Q: An arginine juts from a helix at this site, among mostly leucines, alanines and prolines. The target is a DUF3168 domain-containing protein from Hyphomicrobiales, with this sequence: MAPDRALQRALLARFLAEPALLALVPAANIIDGDGAPQRFPSILFGEGQAVREPQSLCGRERRLYATLHVWTKSAPLARDIADGIVAAVEGATLPLEGGHRAVTAIVSSSRLLRDPDGETSHGVVTVESLVEVAR

The starting minibinder is: SPPRMEVELKGKDGGKLIIKNADKKVFEKLKKNNPDVKIKMLDKNTIEMEIPKTVAKIYADFIHQPDVNISVKRVD

Structure prediction before any mutation:
């Protein structure tokens, strides 16, 4: 399994195992997908990105970025959901499939945007993880 | 620590998610924000939610890869 897919699946599993987050967003609305949201509130997984870690001594580490899109009809709710994502990501070690190891995992950025309609709030949350790739 | 959530999977029809340490305030927020999801309190600190088929497939992966926050089992 590619390390970026392993990270995405681990984040999905972590969010679905976090009661504080499920009190804000139904499990059915935490999904892998792109494009326009169909349910509110929701967390959608965007495209991932992997960058070779230039300071890696053995060349096996990758810095992965996973983008999460929070969609709500309430700016306070979008903020609360983004906070729940931070707690879920940074609260415990993130186990990865495929023999990969997440050395670190943090939320490196969080932005709250308003759509042109003025009613929809869009949070863009980036998870950054240093991953030791399986041999 | 014991799992904060328990999931019971039932065949192809989804299942139930049981959330521990979740009071009436959490229940009311969840119900208000999710009117199409069947949600009930089992007791003063426990919420039960229905899990649709699409979500049940994700939780089924946890049977083989346990997480510290969640316990998953098949009940059929």
């Amino acid at each position: 399994m590619a390390p970026d897919r392993a990270l995405q699946r681990a984040l999905l599993a972590r969010f679905l195992a976090e009661p504080a987050l499920l009190a804000l967003v139904p499990a059915a609305n935490i999904i892998d997908g792109d494009g326009a949201p169909q349910r509110f509130p929701s967390i959608l997984f965007g495209e991932g990105q992997a960058v070779r870690e230039p300071q890696s001594l053995c060349g096996r580490e990758r810095r992965l970025y996973a983008t999460l899109h929070v969609w709500t009809k309430s700016a306070p709710l979008a903020r609360d959901i983004a906070d729940g994502i931070v707690a879920a990501v940074e609260g415990a070690t993130l186990p990865l499939e495929g023999g990969h190891r997440a050395v670190t995992a943090i939320v490196s950025s969080s932005r709250l945007l308003r759509d042109p309609d003025g009613e929809t709030s869009h949070g863009v949350v980036t998870v950054e993880s240093l991953v030791e790739v399986a041999r | 620590s014991p799992p904060r959530m328990e999931v019971e999977l039932k065949g192809k029809d989804g299942g139930k998610l049981i959330i521990k340490n979740a009071d009436k305030k959490v229940f009311e927020k969840l119900k208000k924000n999710n009117p199409d999801v069947k949600i009930k309190m089992l007791d003063k600190n426990t919420i039960e939610m229905e899990i649709p088929k699409t979500v049940a497939k994700i939780y089924a992966d946890f049977i083989h890869q346990p997480d510290v926050n969640i316990s998953v089992k098949r009940v059929d």

How do the two fit together?

A: The structures and binding effects described here all come from computation, not from experiment. The binder's second helix lies against target Leu12, Ala13 and Leu16, with binder Asp61 forming a salt bridge to that arginine, Arg9. The binder's strands and first helix cover target Ala17, Pro19, Leu22 and Ala23.

Q: What does the binder replacement F62M do?

A: It is predicted to strengthen binding greatly and becomes the running best. Met62, in the second helix, rests on target Ala13 as the phenylalanine did. Elsewhere, binder Lys29 and Asn33 gain contacts around target Ala23 and Leu24, so the flexible side chain may let the binder settle differently.

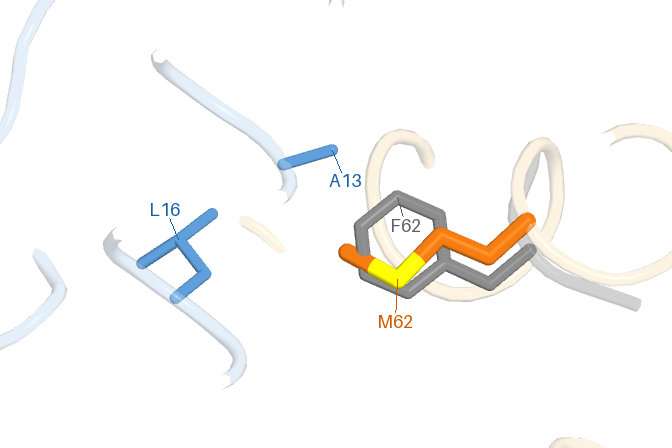
F62M beside target Ala13 and Leu16, with the old side chain gray, the new one orange and target residues blue. In every panel, a dashed line is a polar contact in that particular model; only those that persist from model to model count as bonds in the text.

Q: And D61Q, next door?

A: Predicted binding is about the same, so the running best stays. The salt bridge to target Arg9 becomes a hydrogen bond, and binder Gln65 leaves target Glu97. A neutral polar partner seems adequate for this arginine.

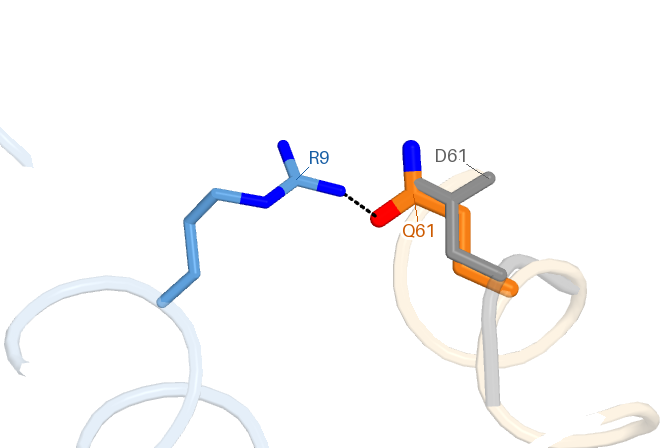
D61Q with target Arg9.

Q: What about V55W with I70T?

A: The pair is predicted to weaken binding greatly. Binder Val55, in the second helix, touches target Leu16 and Ala27, while Ile70, in the binder's fifth strand, covers target Ala17. The variant cannot be placed reliably. Tryptophan's bulk or threonine's polarity could be responsible, but this trial cannot separate them.

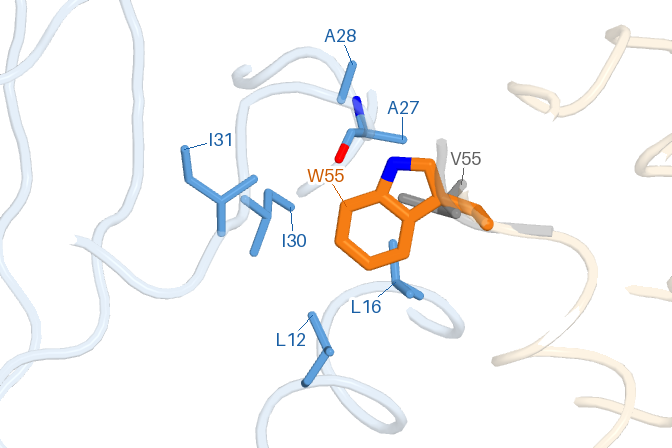
V55W among target Leu12, Leu16, Ala27, Ala28, Ile30 and Ile31.

Q: How does N69G fare?

A: Much weaker binding is predicted. The loop asparagine hydrogen-bonds to target Glu18, whereas glycine makes no lasting contact, and the salt bridge from binder Asp67 to target Arg14 also goes. Glycine may loosen the whole loop.

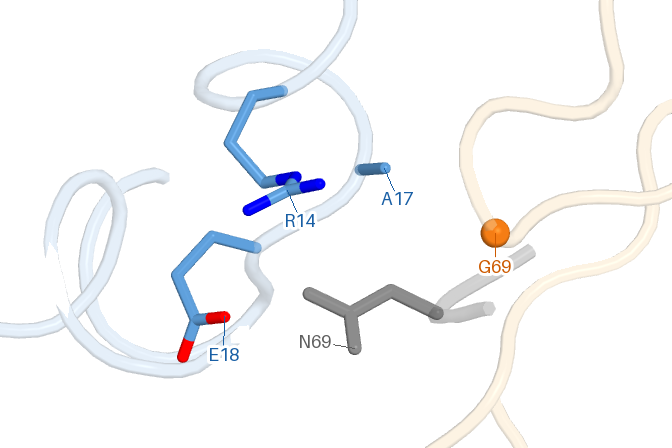
N69G near target Arg14, Ala17 and Glu18.

Q: What happens with V55I?

A: It is predicted to weaken binding. The side chain keeps target Ala27 but trades Leu16 for Ala28, and the binder shifts, losing contacts with target Pro19, Leu22 and Ala23. Even an extra methyl group seems hard to accommodate here.

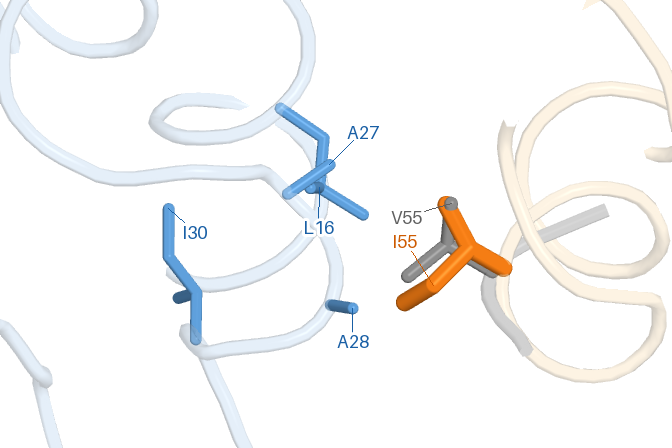
V55I with target Leu16, Ala27, Ala28 and Ile30.

Q: And N34L?

A: This replacement is predicted to weaken binding sharply. Binder Asn34 sits in a loop against target Pro26, and with leucine no dependable arrangement emerges. Leucine can ordinarily pack against proline, so that contact does not explain the result.

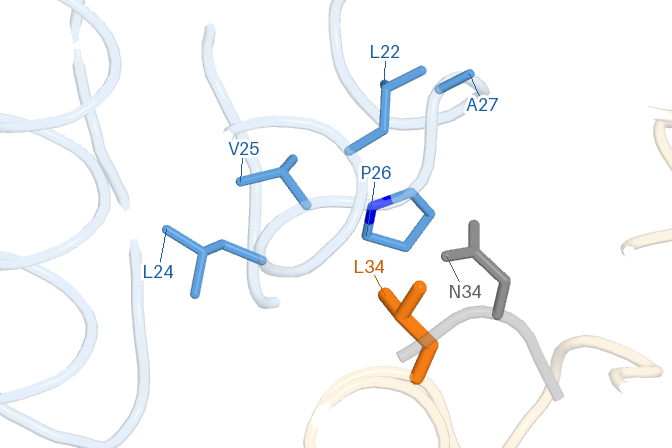
N34L near target Leu22, Leu24, Val25, Pro26 and Ala27.

Q: What comes of Y59F plus D67E?

A: Together they are predicted to weaken binding greatly. Tyr59, in the binder's second helix, lies on target Leu16 and hydrogen-bonds to its backbone. Phenylalanine lacks the hydroxyl and meets target Ala13 and Ala17 instead. In the binder's loop, Asp67 pairs with target Arg14 and touches Pro95, but the longer glutamate only grazes target Thr93. The binder shifts, and either lost polar link could be the cause.

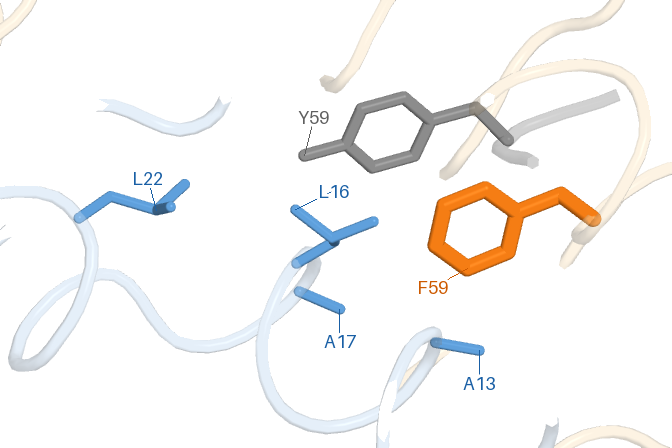
Y59F with target Ala13, Leu16, Ala17 and Leu22.

Q: How about P2L with M5I?

A: The prediction is weaker binding. Binder position 2, in a loop, makes no lasting contact either way. Met5, in the first strand, spans target Ala17, Pro19 and Leu22, while isoleucine misses Leu22. The binder's polar links to target Arg14 and Glu18 also disappear. Shorter reach is a plausible cause, though P2L may contribute.

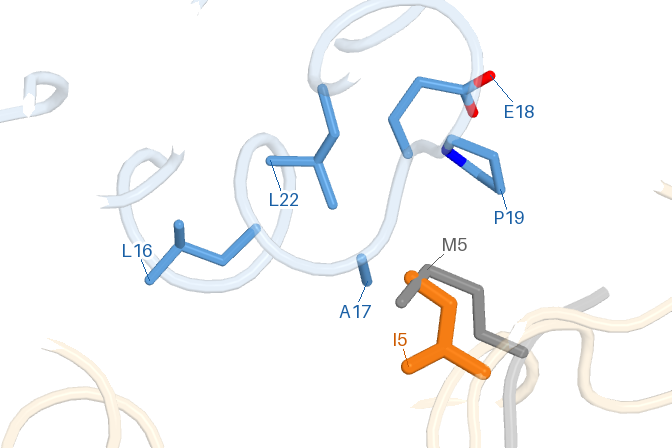
M5I beside target Leu16, Ala17, Glu18, Pro19 and Leu22.

Q: What does I70Y do?

A: It is predicted to weaken binding severely. Isoleucine sits against target Ala17, and the tyrosine variant has no trustworthy placement. Alanine lets the binder come close to the target helix, perhaps leaving too little room for a rigid ring.

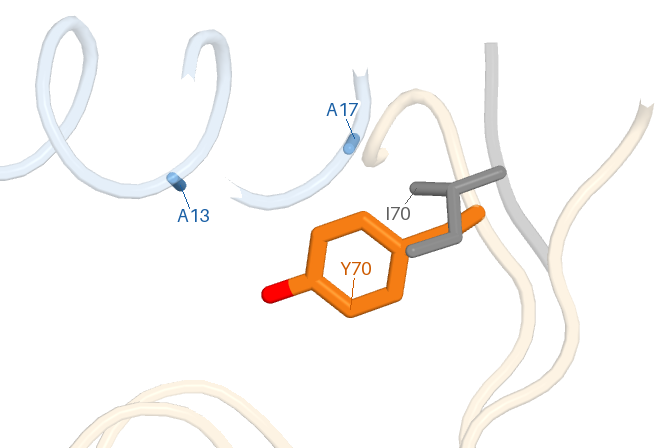
I70Y with target Ala13 and Ala17.

Q: And T54E with Q65I?

A: This pair is predicted to weaken binding. Thr54, in the binder's second helix, only brushes target Ala28, and glutamate finds no regular partner. Binder loop position 65 still touches target Glu97 as isoleucine, but the links to target Arg14 and Glu18 are lost. A branched hydrophobic residue may disturb that loop, though neither replacement is tested alone.

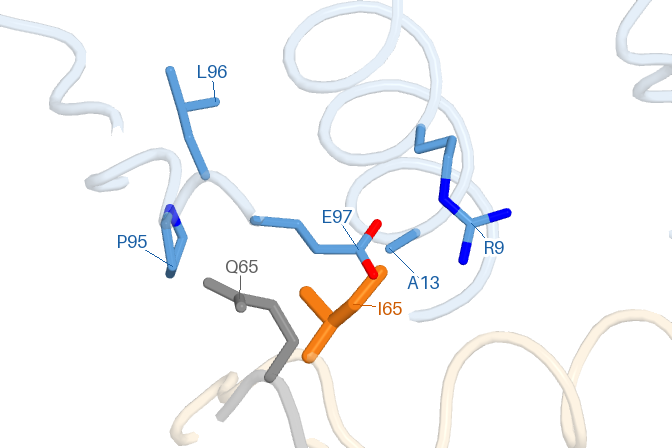
Q65I near target Arg9, Ala13, Pro95, Leu96 and Glu97.

Q: What about Q65S?

A: Binding is predicted to weaken greatly. Serine loses the contact with target Glu97, and the binder shifts, with its Val55 leaving target Leu16 and its Asn33 leaving target Leu24. Alongside the previous trial, this suggests that glutamine's length matters, and possibly its polarity.

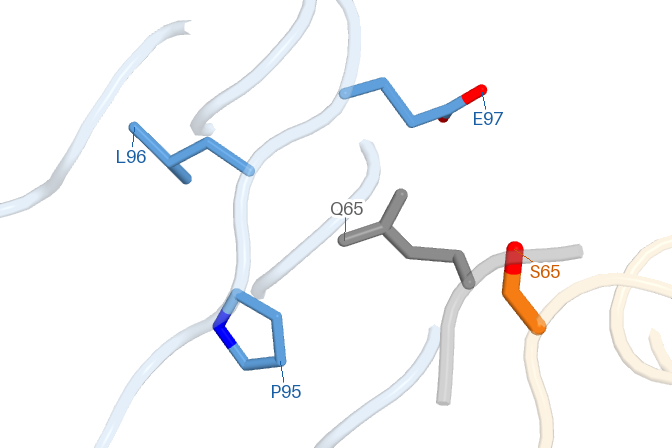
Q65S with target Pro95, Leu96 and Glu97.

Q: How does I19M compare?

A: It leaves predicted binding essentially unchanged and is not kept. From the binder's second strand, methionine retains target Pro19 and adds Leu22, while binder Arg4 gains a salt bridge to target Glu18. Contacts with target Leu24 and Pro26 are lost, so the changes may cancel.

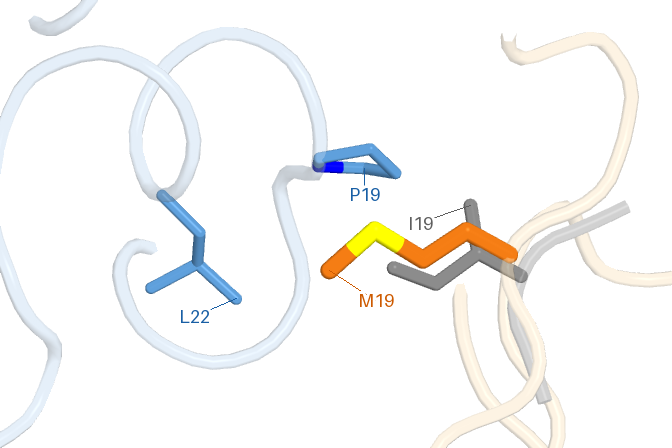
I19M beside target Pro19 and Leu22.

Q: What follows from L30M with I58V?

A: They are predicted to strengthen binding, and both join F62M in the running best. Met30, in the binder's first helix, touches target Leu22 and Ala23 as leucine did. Val58, in its second helix, keeps target Leu12 and Leu16. Binder Asn69 loses its hydrogen bond to target Glu18, so that bond appears dispensable. The contacts do not explain the gain or show which replacement supplies it.

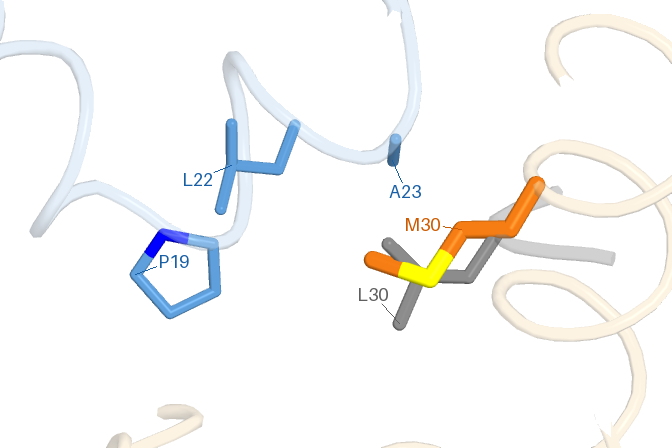
L30M with target Pro19, Leu22 and Ala23.

Q: And I70G, on that design?

A: It is predicted to weaken binding greatly. Glycine gives up the contact with target Ala17, and binder Pro52 comes away from target Ala28. Removing the side chain probably leaves a gap and may also destabilize the strand.

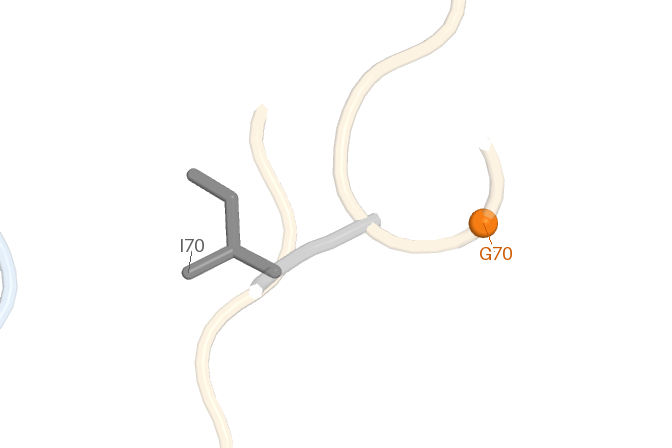
I70G, with the old binder laid onto the new pose and no target residue close enough to draw.

Q: What do I19F, Y59I and D61E do together?

A: Far weaker binding is predicted. The original residues provide packing against target Pro19, the hydrogen bond to the Leu16 backbone and the salt bridge to Arg9. The variant's position is too uncertain to read new contacts. Isoleucine cannot supply tyrosine's hydrogen bond, but any of the replacements could contribute.

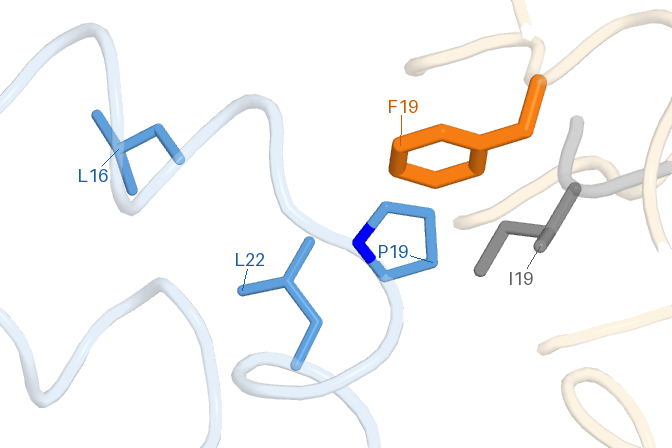
I19F near target Leu16, Pro19 and Leu22.

Q: What about V58M, M62F and I70M?

A: This set is predicted to strengthen binding greatly and becomes the running best. Binder Met58 keeps target Leu16 and exchanges Leu12 for Ala27. The restored Phe62 reaches target Arg9, Leu12, Ala13 and Leu16, where methionine touches only Ala13. Binder Met70 holds target Ala17 as isoleucine did.

Since removing this same phenylalanine is favored in the starting design, its value seems to depend on its neighbors. Methionines at binder positions 58 and 70 may let the ring settle against the target's leucines, although no single replacement can take the credit.

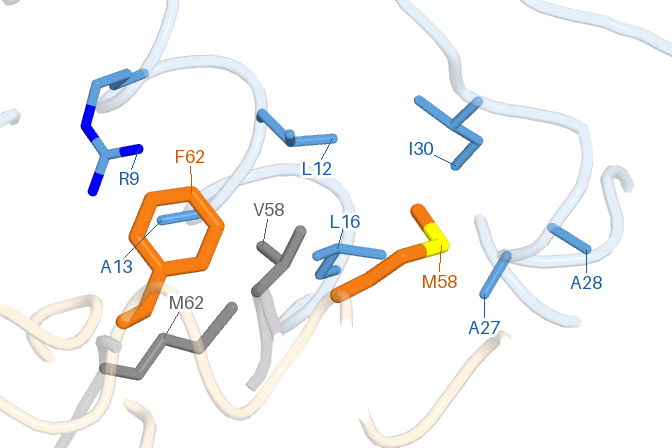
V58M and M62F among target Arg9, Leu12, Ala13, Leu16, Ala27, Ala28 and Ile30.

Q: And I19F, M30Y and D67H?

A: They are predicted to weaken binding and are not kept. Binder Phe19 still meets target Pro19, while binder Tyr30 keeps target Leu22 and Ala23 but loses the Pro19 contact that methionine has in the running best. Binder Asp67 lies against target Ala13, Arg14 and Ala17, whereas histidine only skims Ala13 and forfeits the Arg14 salt bridge. That loss is a likely contributor, though it is not isolated.

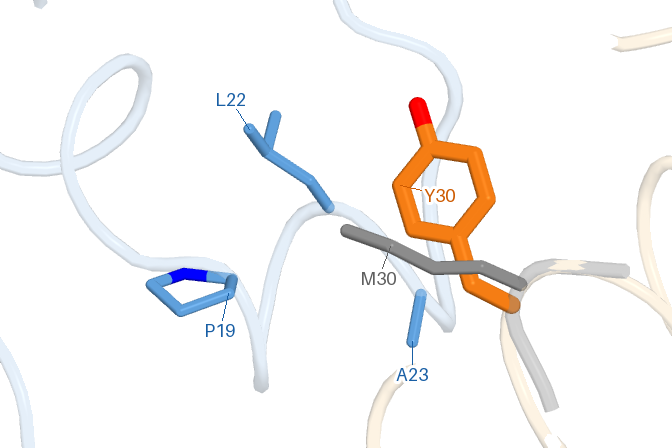
M30Y beside target Pro19, Leu22 and Ala23.

Q: Which design is best overall?

A: The one carrying L30M, I58M and I70M relative to the start, with Phe62 back in place. It is predicted to bind far more strongly than the starting design, and its interface is modelled with confidence. Its sequence is: SPPRMEVELKGKDGGKLIIKNADKKVFEKMKKNNPDVKIKMLDKNTIEMEIPKTVAKMYADFIHQPDVNMSVKRVD

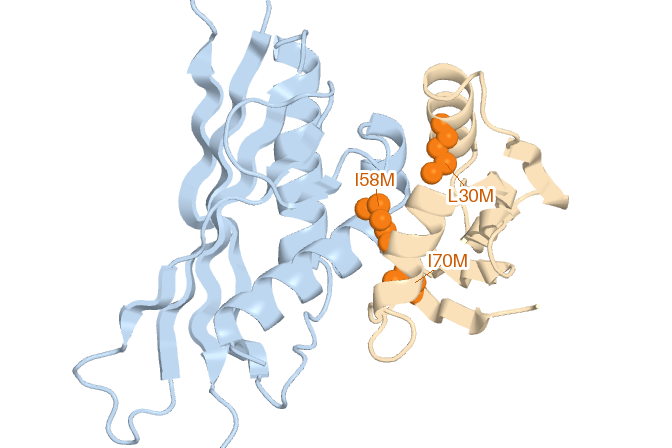
The final complex, with the target pale blue, the binder pale orange and side chains that differ from the start as orange spheres.

Q: What does this target want from a binder?

A: The predictions favor a closely fitted hydrophobic surface over target Leu12, Ala13, Leu16 and Ala17, best supplied by binder Phe62 together with flexible Met58 and Met70. Position 70 suits a medium-sized nonpolar side chain, and position 55 a compact valine. Binder Met5 adds reach, while Met30 and either isoleucine or methionine at position 19 cover the patch around target Pro19.

Around that core, they favor keeping the binder's polar residues: Tyr59 for the target's Leu16 backbone, Asp67 for target Arg14, Gln65 beside target Glu97, and aspartate or glutamine at position 61 for target Arg9. They argue against glycine at binder positions 69 or 70, tyrosine at 70, extra bulk at 55, serine at 65 and leucine at 34. Neighboring core positions are best judged together, since the side chain favored at one can change with the others.